# Designing a nanobody against a class I SAM-dependent methyltransferase

The target, a class I SAM-dependent methyltransferase from Bacillales: MSFYQDLSTYYDQIFPLNQTAYTFLSQYFHEGNSVLDMGAGTGNMAIALAEKGLNVTASEPEETMAESIKKKAKSKGLLLSVHTKAMEEIDKFQEYFDGILCIGNTLPHLSDLEGVEKYLQKCYIKLKPNGTIILQQVNYDRVLSKNDFSFPAIEKEDFTFLRHYEKKDEHLLFTSSLTINGETTENTIPLYPVTSHQLILILKKVGFQVVDVYRNFKGESYSTESPALVTVAKKL

The starting nanobody and first template, numbered sequentially rather than by an antibody scheme: QLQLVESGGGLVQAGGSLRLSCTASGSYRYMGWFRQGPGKEREFVAYISGSSGSTYYADSVKGRFTISRDNAKNTLYLQMNSLKSEDTAVYYCAAIGPSAFGFNVWGKGTRVTVSS

Folding the sequences together gives this model.
Amino acid sequence: MSFYQDLSTYYDQIFPLNQTAYTFLSQYFHEGNSVLDMGAGTGNMAIALAEKGLNVTASEPEETMAESIKKKAKSKGLLLSVHTKAMEEIDKFQEYFDGILCIGNTLPHLSDLEGVEKYLQKCYIKLKPNGTIILQQVNYDRVLSKNDFSFPAIEKEDFTFLRHYEKKDEHLLFTSSLTINGETTENTIPLYPVTSHQLILILKKVGFQVVDVYRNFKGESYSTESPALVTVAKKL
Amino acid sequence: QLQLVESGGGLVQAGGSLRLSCTASGSYRYMGWFRQGPGKEREFVAYISGSSGSTYYADSVKGRFTISRDNAKNTLYLQMNSLKSEDTAVYYCAAIGPSAFGFNVWGKGTRVTVSS
């Protein structure tokens, strides 16, 4: 099987629903609010938010993962709008949103800061007045300053999942490996390590009011030593 | 669906130059060149970011090779100067599209032979 097919099969075991993240995100929206989950993966968060009564649109450009969202939503009897639009295509949605979620380290998949700025400009346009964007990524301030390039292994009875970074110019090469029955498949992709300063500057330049910056989904204060960078910004 | 078509390979003397081309049929986040020498693993050569056009090179080619693009033609170029025998390889154009994880779109390759 290809790396993508293998990853899709084991995705929910590797990345189960983060209940702390669900609790954090759900506090920003009321029943009936329209929320876009950009980079939804296999849809665990989008489904959980839809079960809370939000009008969720999930977008995942990887077709196998997007199909998994549809199947899970159908099995739960949920009306969940599922699309395969990439971040660059957010302006092709017809509706406007009360919230846009860009979590699970989705933003660094854009190739550079010009791409990040263009995406966030489109997010600003697609938000309703007083709408909220919530972004979560690895804290690259810490990664770059401490050369913290390794991840804990995920070892299960039937698979092993490993990840690491390698610094290359302005990018981090992100390698994931998945071993099943002694056979290993790998995937390497450049990520753009957007720092806290870069992100906040771009959000303000685009027109957002940055409301909060947290170290995690527990709402604790951000520092350059934080494990993650969670940013909440509003269109006023 | 993104498709890639390379051209420009051939036989060249050591110290010479050659220019490779790759035409893309769609959008990409990254596009670049890899190569595979005889009996060796495929290795990174250079890539360009799709938004800004910023360029990145393997250490073994830095200063000798130049990656560039023509957005109107959606074409990527690799200018290879001061060629050495160790540059002999099949050169592959490769891309990361907006909907993919990793370099997952590849051209068929074009052979470059550097003779002494």
């Amino acid at each position: 099987m290809s790396f993508y097919q293998d990853l899709s099969t084991y995705y929910d075991q590797i990345f189960p629903l983060n209940q702390t993240a669900y609790t954090f995100l759900s506090q920003y929206f009321h029943e009936g609010n329209s929320v876009l989950d950009m980079g939804a993966g296999t849809g665990n968060m989008a489904i959980a938010l839809a079960e809370k009564g939000l009008n969720v649109t999930a977008s995942e450009p990887e077709e196998t993962m997007a199909e998994s969202i549809k199947k899970k939503a159908k099995s739960k009897g949920l009306l969940l709008s599922v699309h395969t639009k990439a971040m660059e295509e957010i302006d092709k949605f017809q509706e406007y949103f009360d919230g846009i979620l860009c979590i699970g380290n989705t933003l660094p998949h854009l190739s550079d800061l010009e791409g990040v700025e263009k995406y966030l400009q489109k997010c600003y346009i697609k938000l309703k007045p007083n709408g909220t964007i919530i972004l979560q990524q690895v804290n690259y301030d810490r990664v770059l300053s401490k050369n913290d390039f390794s991840f804990p292994a995920i070892e299960k009875e039937d698979f092993t999942f490993l990840r690491h970074y390698e610094k290359k110019d302005e990018h981090l090469l992100f390698t994931s490996s998945l071993t099943i029955n002694g056979e290993t498949t790998e995937n390497t992709i450049p990520l753009y390590p957007v720092t806290s300063h870069q992100l906040i500057l771009i959000l303000k330049k685009v027109g957002f009011q940055v409301v909060d910056v947290y170290r995690n989904f527990k709402g604790e204060s951000y520092s350059t030593e934080s494990p993650a960078l969670v940013t909440v910004a509003k269109k006023l | 669906q993104l498709q890639l078509v390379e051209s420009g390979g051939g036989l060249v003397q050591a110290g010479g130059s050659l220019r490779l081309s790759c035409t893309a049929s769609g959008s990409y986040r990254y596009m670049g060149w890899f190569r595979q020498g005889p009996g060796k693993e495929r290795e990174f050569v250079a890539y360009i970011s799709g938004s800004s056009g910023s360029t990145y090179y393997a250490d073994s080619v830095k200063g000798r090779f130049t990656i560039s693009r023509d957005n109107a033609k959606n074409t990527l170029y690799l200018q290879m100067n001061s060629l050495k025998s160790e540059d002999t390889a099949v050169y592959y154009c490769a891309a990361i599209g907006p909907s993919a994880f990793g370099f997952n779109v590849w051209g068929k390759g074009t052979r470059v032979t550097v003779s002494s």

Every structure and binding outcome described here is a computational prediction, not a measurement.

## The surface around target H171 and D112

What happens when the binder takes the edits Y47->H and Y56->N?

Result: Computed binding goes down. In the template, binder Y47 hydrogen-bonds to target H171 and rests on P190, while binder Y56 lies along target D169, E170 and H171 and hydrogen-bonds to E170. The mutant cannot be placed reliably on the target, perhaps because the shorter side chains fall short of this patch.

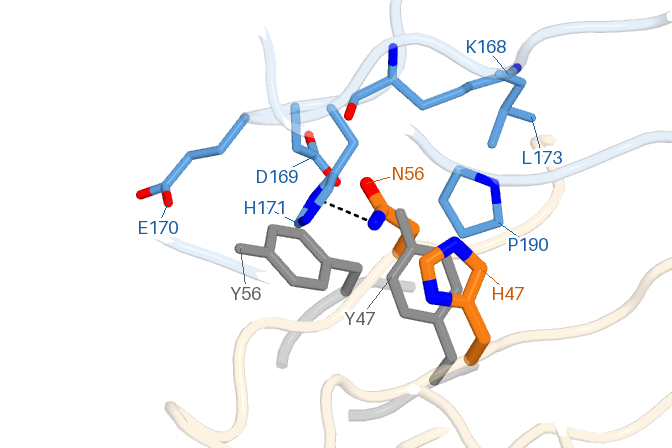
Y47->H and Y56->N, with old side chains in gray, new ones in orange, and target residues including E170, H171 and P190 in blue. Here and below, any dashes link polar atoms that lie close in one sampled model; the text goes by what most predictions agree on, which may be fewer bonds.

How does a mutant with G50->R and S99->G fare?

Result: Its computed binding falls. Binder G50 originally just brushes target S111, and binder S99 grazes target P61 and E62. No dependable pose emerges after the edits. Arginine may be too large for the glycine's space, though this pair alone cannot show which edit is responsible.

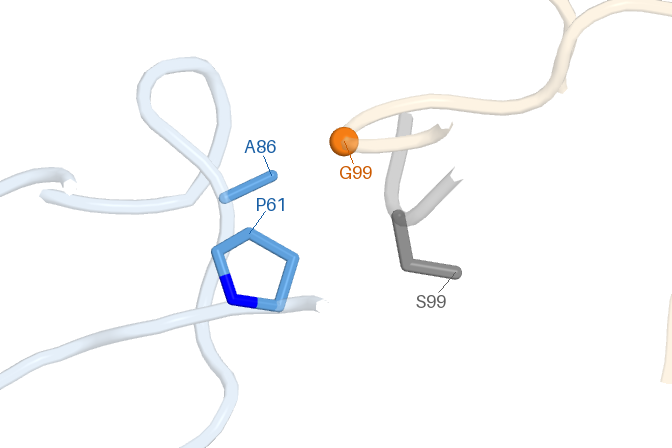
S99->G beside target P61 and A86.

What is the effect of Y47->G with S49->N?

Result: The pair lowers computed binding, and the binder's placement becomes uncertain. Glycine removes the side chain that reaches target H171 and P190, while asparagine replaces a serine that hydrogen-bonds to target D112. Either disturbance could account for the drop.

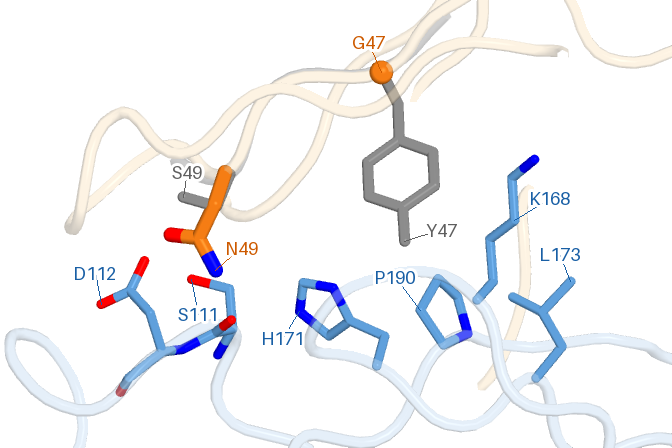
Y47->G and S49->N laid onto the template's pose, near target D112, H171 and P190.

Which way do G50->Y and S52->K move computed binding?

Result: Down, so the starting nanobody remains the template. Binder S52 holds target D112 through both backbone and side-chain hydrogen bonds, with binder G50 close to target S111. The mutant has no trustworthy pose, plausibly because large side chains crowd this close approach.

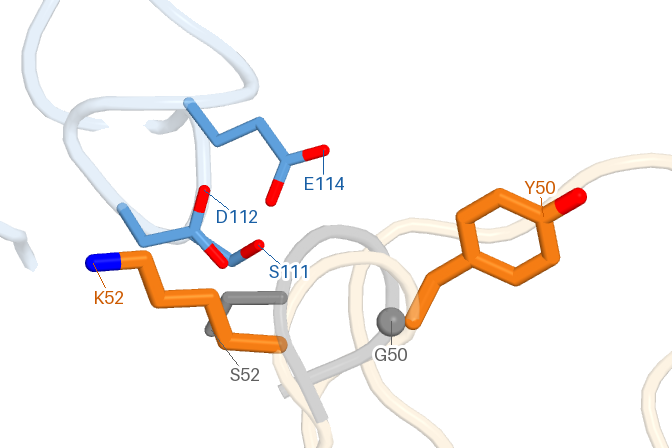
G50->Y and S52->K with target S111, D112 and E114.

## The patches at target S111 and Y4

What follows from combining Y30->F with S99->G?

Result: Computed binding goes up, and this mutant becomes the template. Binder F30 gives up the tyrosine's hydrogen bonds to target H171 and the S111 backbone, yet still sits against S111, H171 and P190. Binder G99 only skims the target. Elsewhere, binder R29 gains contact with target H109, and the backbone of binder F101 bonds to target N187.

The ring at position 30 seems to matter more than its hydroxyl, and glycine may help its loop settle, but neither edit is tested alone.

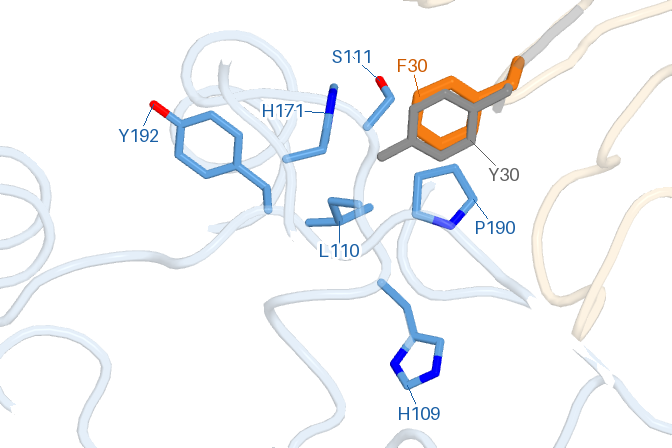
Y30->F among target H109, S111, H171 and P190.

How does this template respond to S51->F and F101->L?

Result: Computed binding rises, and both edits are carried forward. Binder S51 offered a hydrogen bond to target S111. F51 instead spreads over target E88, D112, E114, G115 and K118, with a backbone hydrogen bond to D112. Binder L101 keeps contact with target Y4 and E62 and the backbone bond to N187, but loses M65 and the bond to Y4.

Binder R29 also gains a backbone bond to target S111, while some other contacts lapse, including binder I96 on target I189. The broad surface covered by F51 may outweigh these losses, though leucine could contribute too.

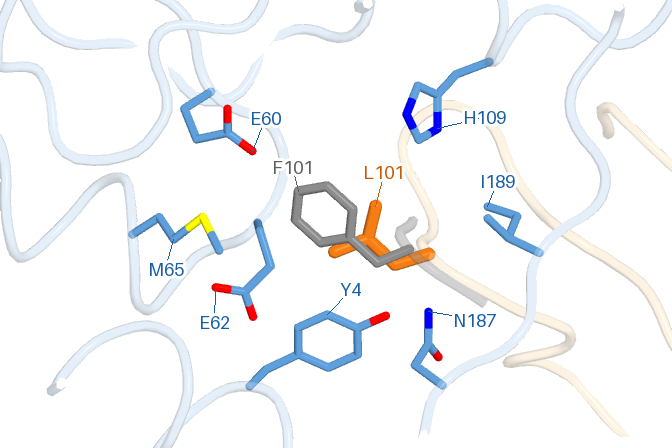
F101->L near target Y4, E62, M65 and N187.

What do S52->K and G102->L do together?

Result: They bring computed binding down. Binder K52 forms a salt bridge with target E170 and keeps its backbone bond to D112, but the serine's side-chain bond is gone. Binder L102 reaches target Y4, whereas the glycine only grazed T188 and I189. Binder Y56 also loses its bond to target E170. The new contacts apparently do not repay those lost.

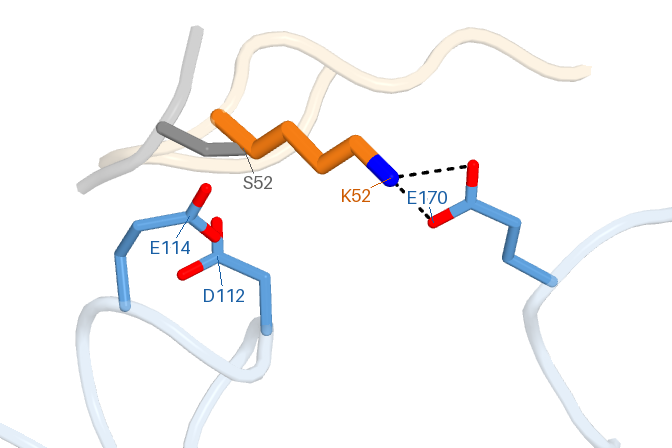
S52->K with target D112, E114 and E170.

How does the mutant carrying Y47->F and L101->N compare?

Result: Computed binding drops below the template's. Lacking a hydroxyl, binder F47 cannot hydrogen-bond to target H171 and scarcely meets P190. Binder N101 retains target Y4 and the backbone bond to N187 but no longer lies against E62. The missing hydroxyl, the more polar residue at 101, or both may be the cause.

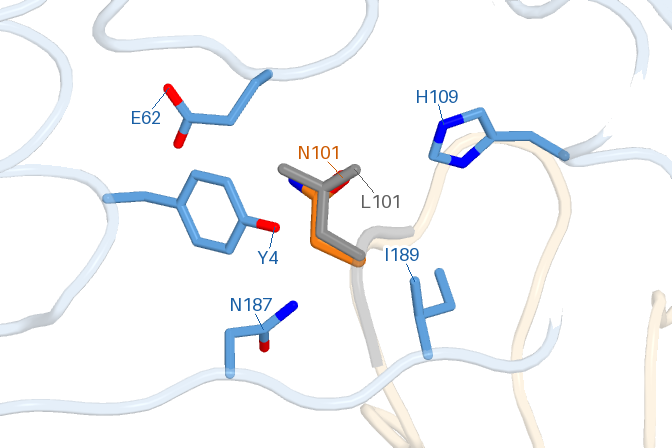
L101->N beside target Y4, E62 and N187.

What comes of F30->T with F51->Y?

Result: Computed binding falls sharply, and no convincing pose remains. Threonine probably cannot fill the space of the ring against target S111, H171 and P190. At binder position 51, the added hydroxyl may fit poorly against the target helix bearing E114, G115 and K118.

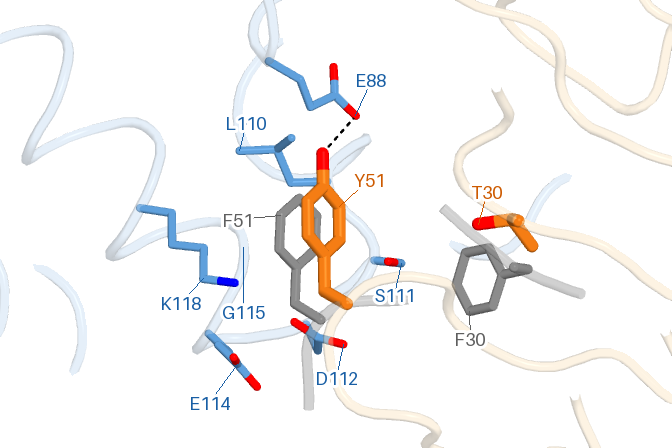
F30->T and F51->Y with target S111, D112, E114, G115 and K118.

Where do G99->L and L101->Q take computed binding?

Result: Far down, with the mutant's position on the target unresolved. Binder G99 hardly meets target P61 and A86, so its value may lie in smallness or backbone freedom, which leucine takes away. Glutamine also puts a polar amide where binder L101 lay against target Y4 and E62.

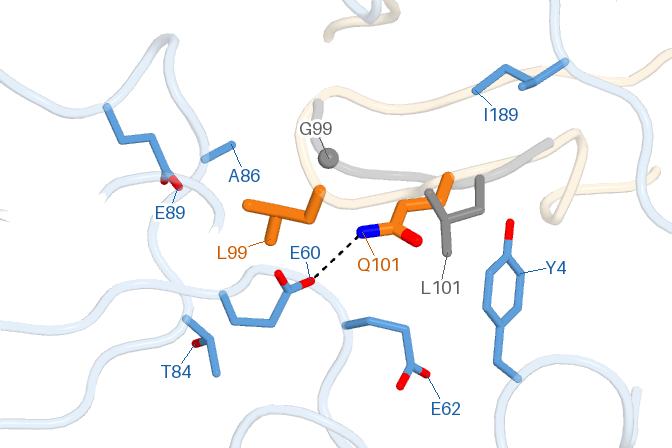
G99->L and L101->Q near target Y4, E62 and A86.

What if the edits are S52->Y and L101->Y?

Result: There is a large drop in computed binding. Binder Y52 adds contact with target L113 and E114 but forfeits the side-chain bond to D112. Binder Y101 adds contact with target H109, a hydrogen bond to E60 and a backbone bond to Y4. These contacts do not explain the size of the drop, although the lost serine bond echoes S52->K.

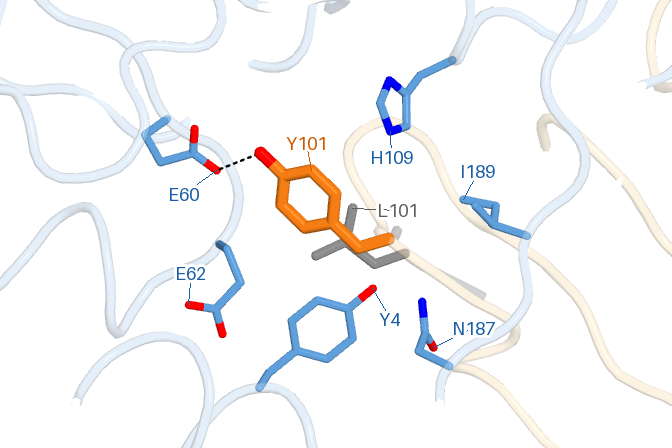
L101->Y among target Y4, E60, E62, H109 and N187.

## The regions near target K168, P190 and E88

How does a mutant with Y56->R and L101->S perform?

Result: Computed binding declines. Binder R56 leaves the tyrosine's partners, target D169, E170 and H171, for K168 and L173, and binder S54 picks up a hydrogen bond to target E170. Binder S101 makes backbone bonds to target Y4 and N187 but loses E62. Serine may offer too little nonpolar surface there.

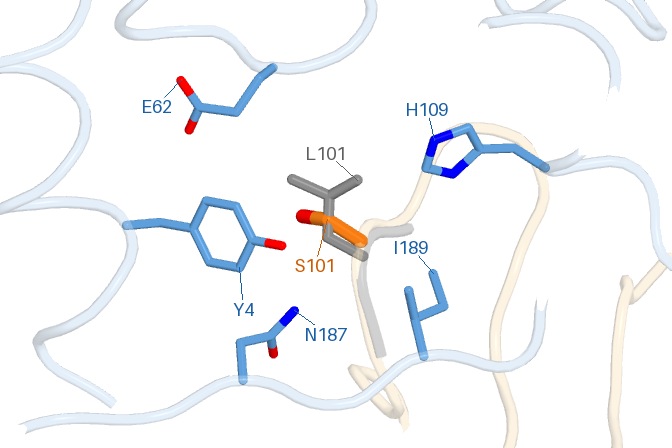
L101->S with target Y4, E62 and N187.

What is the outcome of I96->T together with G99->S?

Result: Computed binding goes down steeply, leaving no reliable pose. Threonine makes the binder's contact with target P190 smaller and more polar, if it survives at all. Serine restores the starting residue at 99. As with G99->L, the drop fits a preference for glycine without proving one.

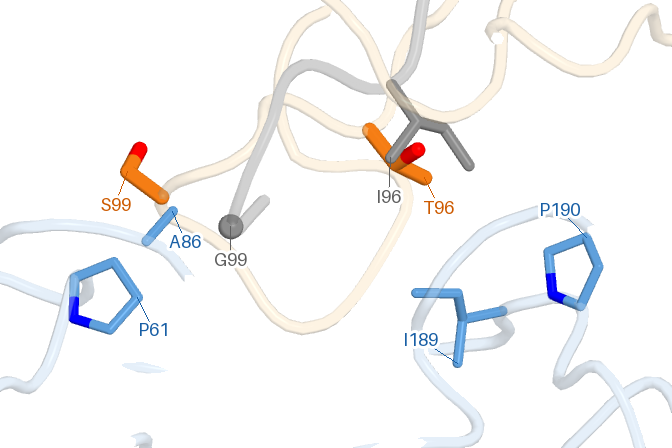
I96->T and G99->S near target P61, A86, I189 and P190.

What happens when Y56->R is paired with G97->P?

Result: Computed binding climbs, making this mutant the template. Binder R56 again leaves target D169, E170 and H171 to lie against K168, and binder S54 bonds to target E170. Binder Y47 regains target P190, and binder S49 adds target S111.

Binder P97, like the glycine before it, has no lasting contact with the target, so any benefit may come from stiffening the loop. Because Y56->R appears in both a rise and a fall, its partner edits seem to decide the difference.

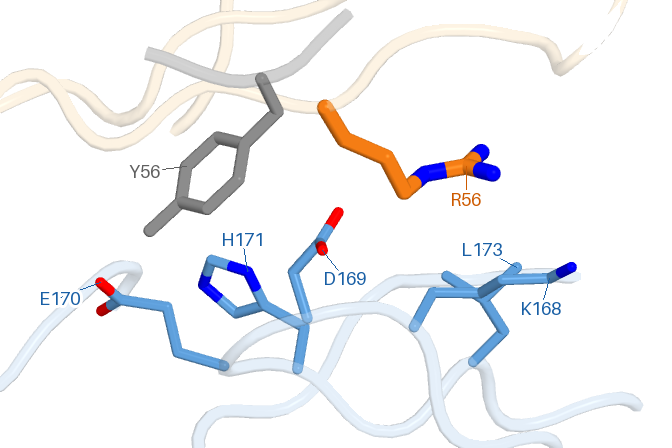
Y56->R beside target K168, D169, E170 and H171.

How do S54->N and I96->W affect the template?

Result: They cut computed binding greatly. Binder N54 still touches target E170 but no longer hydrogen-bonds to it. Binder W96 covers target I189 as well as P190. Meanwhile, binder R29 loses target H109 and L110, and binder S52 loses its side-chain bond to target D112, suggesting that the bulky tryptophan may push other contacts apart.

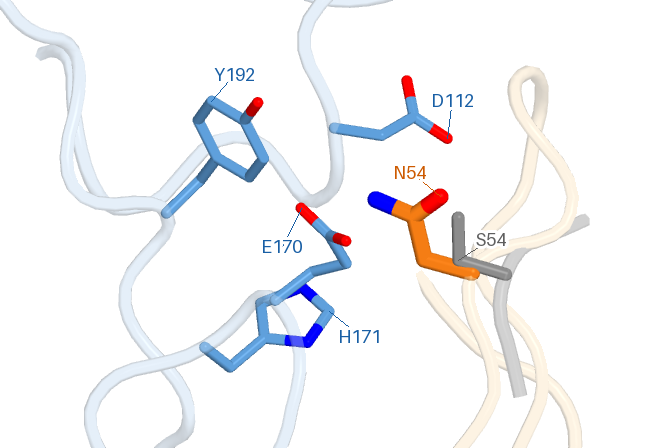
S54->N with target D112, E170 and H171.

What does the combination of R29->Y and F30->Y produce?

Result: Computed binding plunges, and the nanobody adopts a different pose. In the template, binder R29 forms a salt bridge with target E88, leans on H109 and L110, and bonds through its backbone to S111. Binder Y29 instead meets target E62, while binder Y30 moves from target S111, H171 and P190 to P61 and E63. Tyrosine at 30 was compatible with the starting pose, so losing the arginine is the likelier cause of the shift.

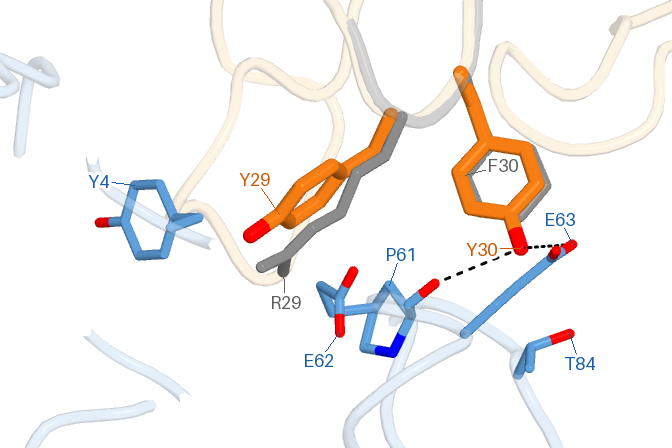
R29->Y and F30->Y, with the template laid onto the mutant's pose, near target P61, E62 and E63.

## The whole interface

The best design carries Y30->F, S51->F, Y56->R, G97->P, S99->G and F101->L. Its computed binding is far above the starting nanobody's, and its interface is predicted with confidence.

Its sequence: QLQLVESGGGLVQAGGSLRLSCTASGSYRFMGWFRQGPGKEREFVAYISGFSGSTRYADSVKGRFTISRDNAKNTLYLQMNSLKSEDTAVYYCAAIPPGALGFNVWGKGTRVTVSS

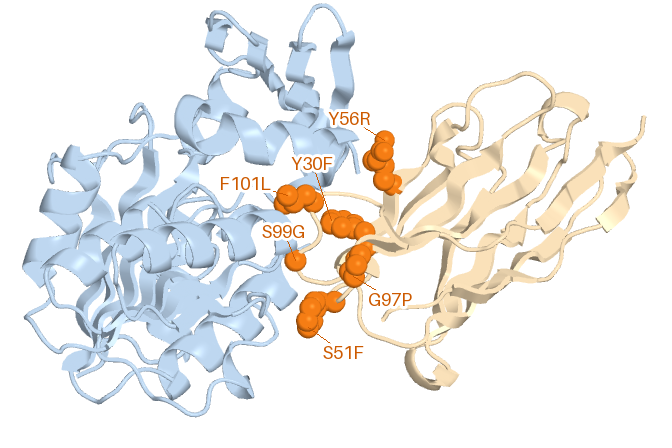
The final complex, with the target in pale blue, the binder in pale orange, and side chains that differ from the start as orange spheres.

Since the edits came in pairs, preferences at single positions are inferences. Around the target's H109–D112 stretch, the predictions favor arginine at binder position 29, paired with target E88, and phenylalanines at binder positions 30 and 51. The first ring covers target S111, H171 and P190, and the second covers the helix at E114, G115 and K118. Target D112 appears best served by small hydrogen-bonding side chains, binder S49 and S52.

Around this core, the predictions favor hydroxyls on binder Y47 and S54 for target H171 and E170, respectively. Medium-sized nonpolar residues, binder I96 and L101, suit target P190 and Y4, with the leucine's backbone bonding to target N187. Binder R56 against target K168 is favored in company with binder P97.

The predictions argue against enlarging binder G50 or G99, replacing those hydrogen-bonding serines, moving to polar or bulky aromatic residues at binder positions 96 and 101, or giving up binder R29. Extra contacts that come at the cost of the serine bonds to target D112 go with lower computed binding.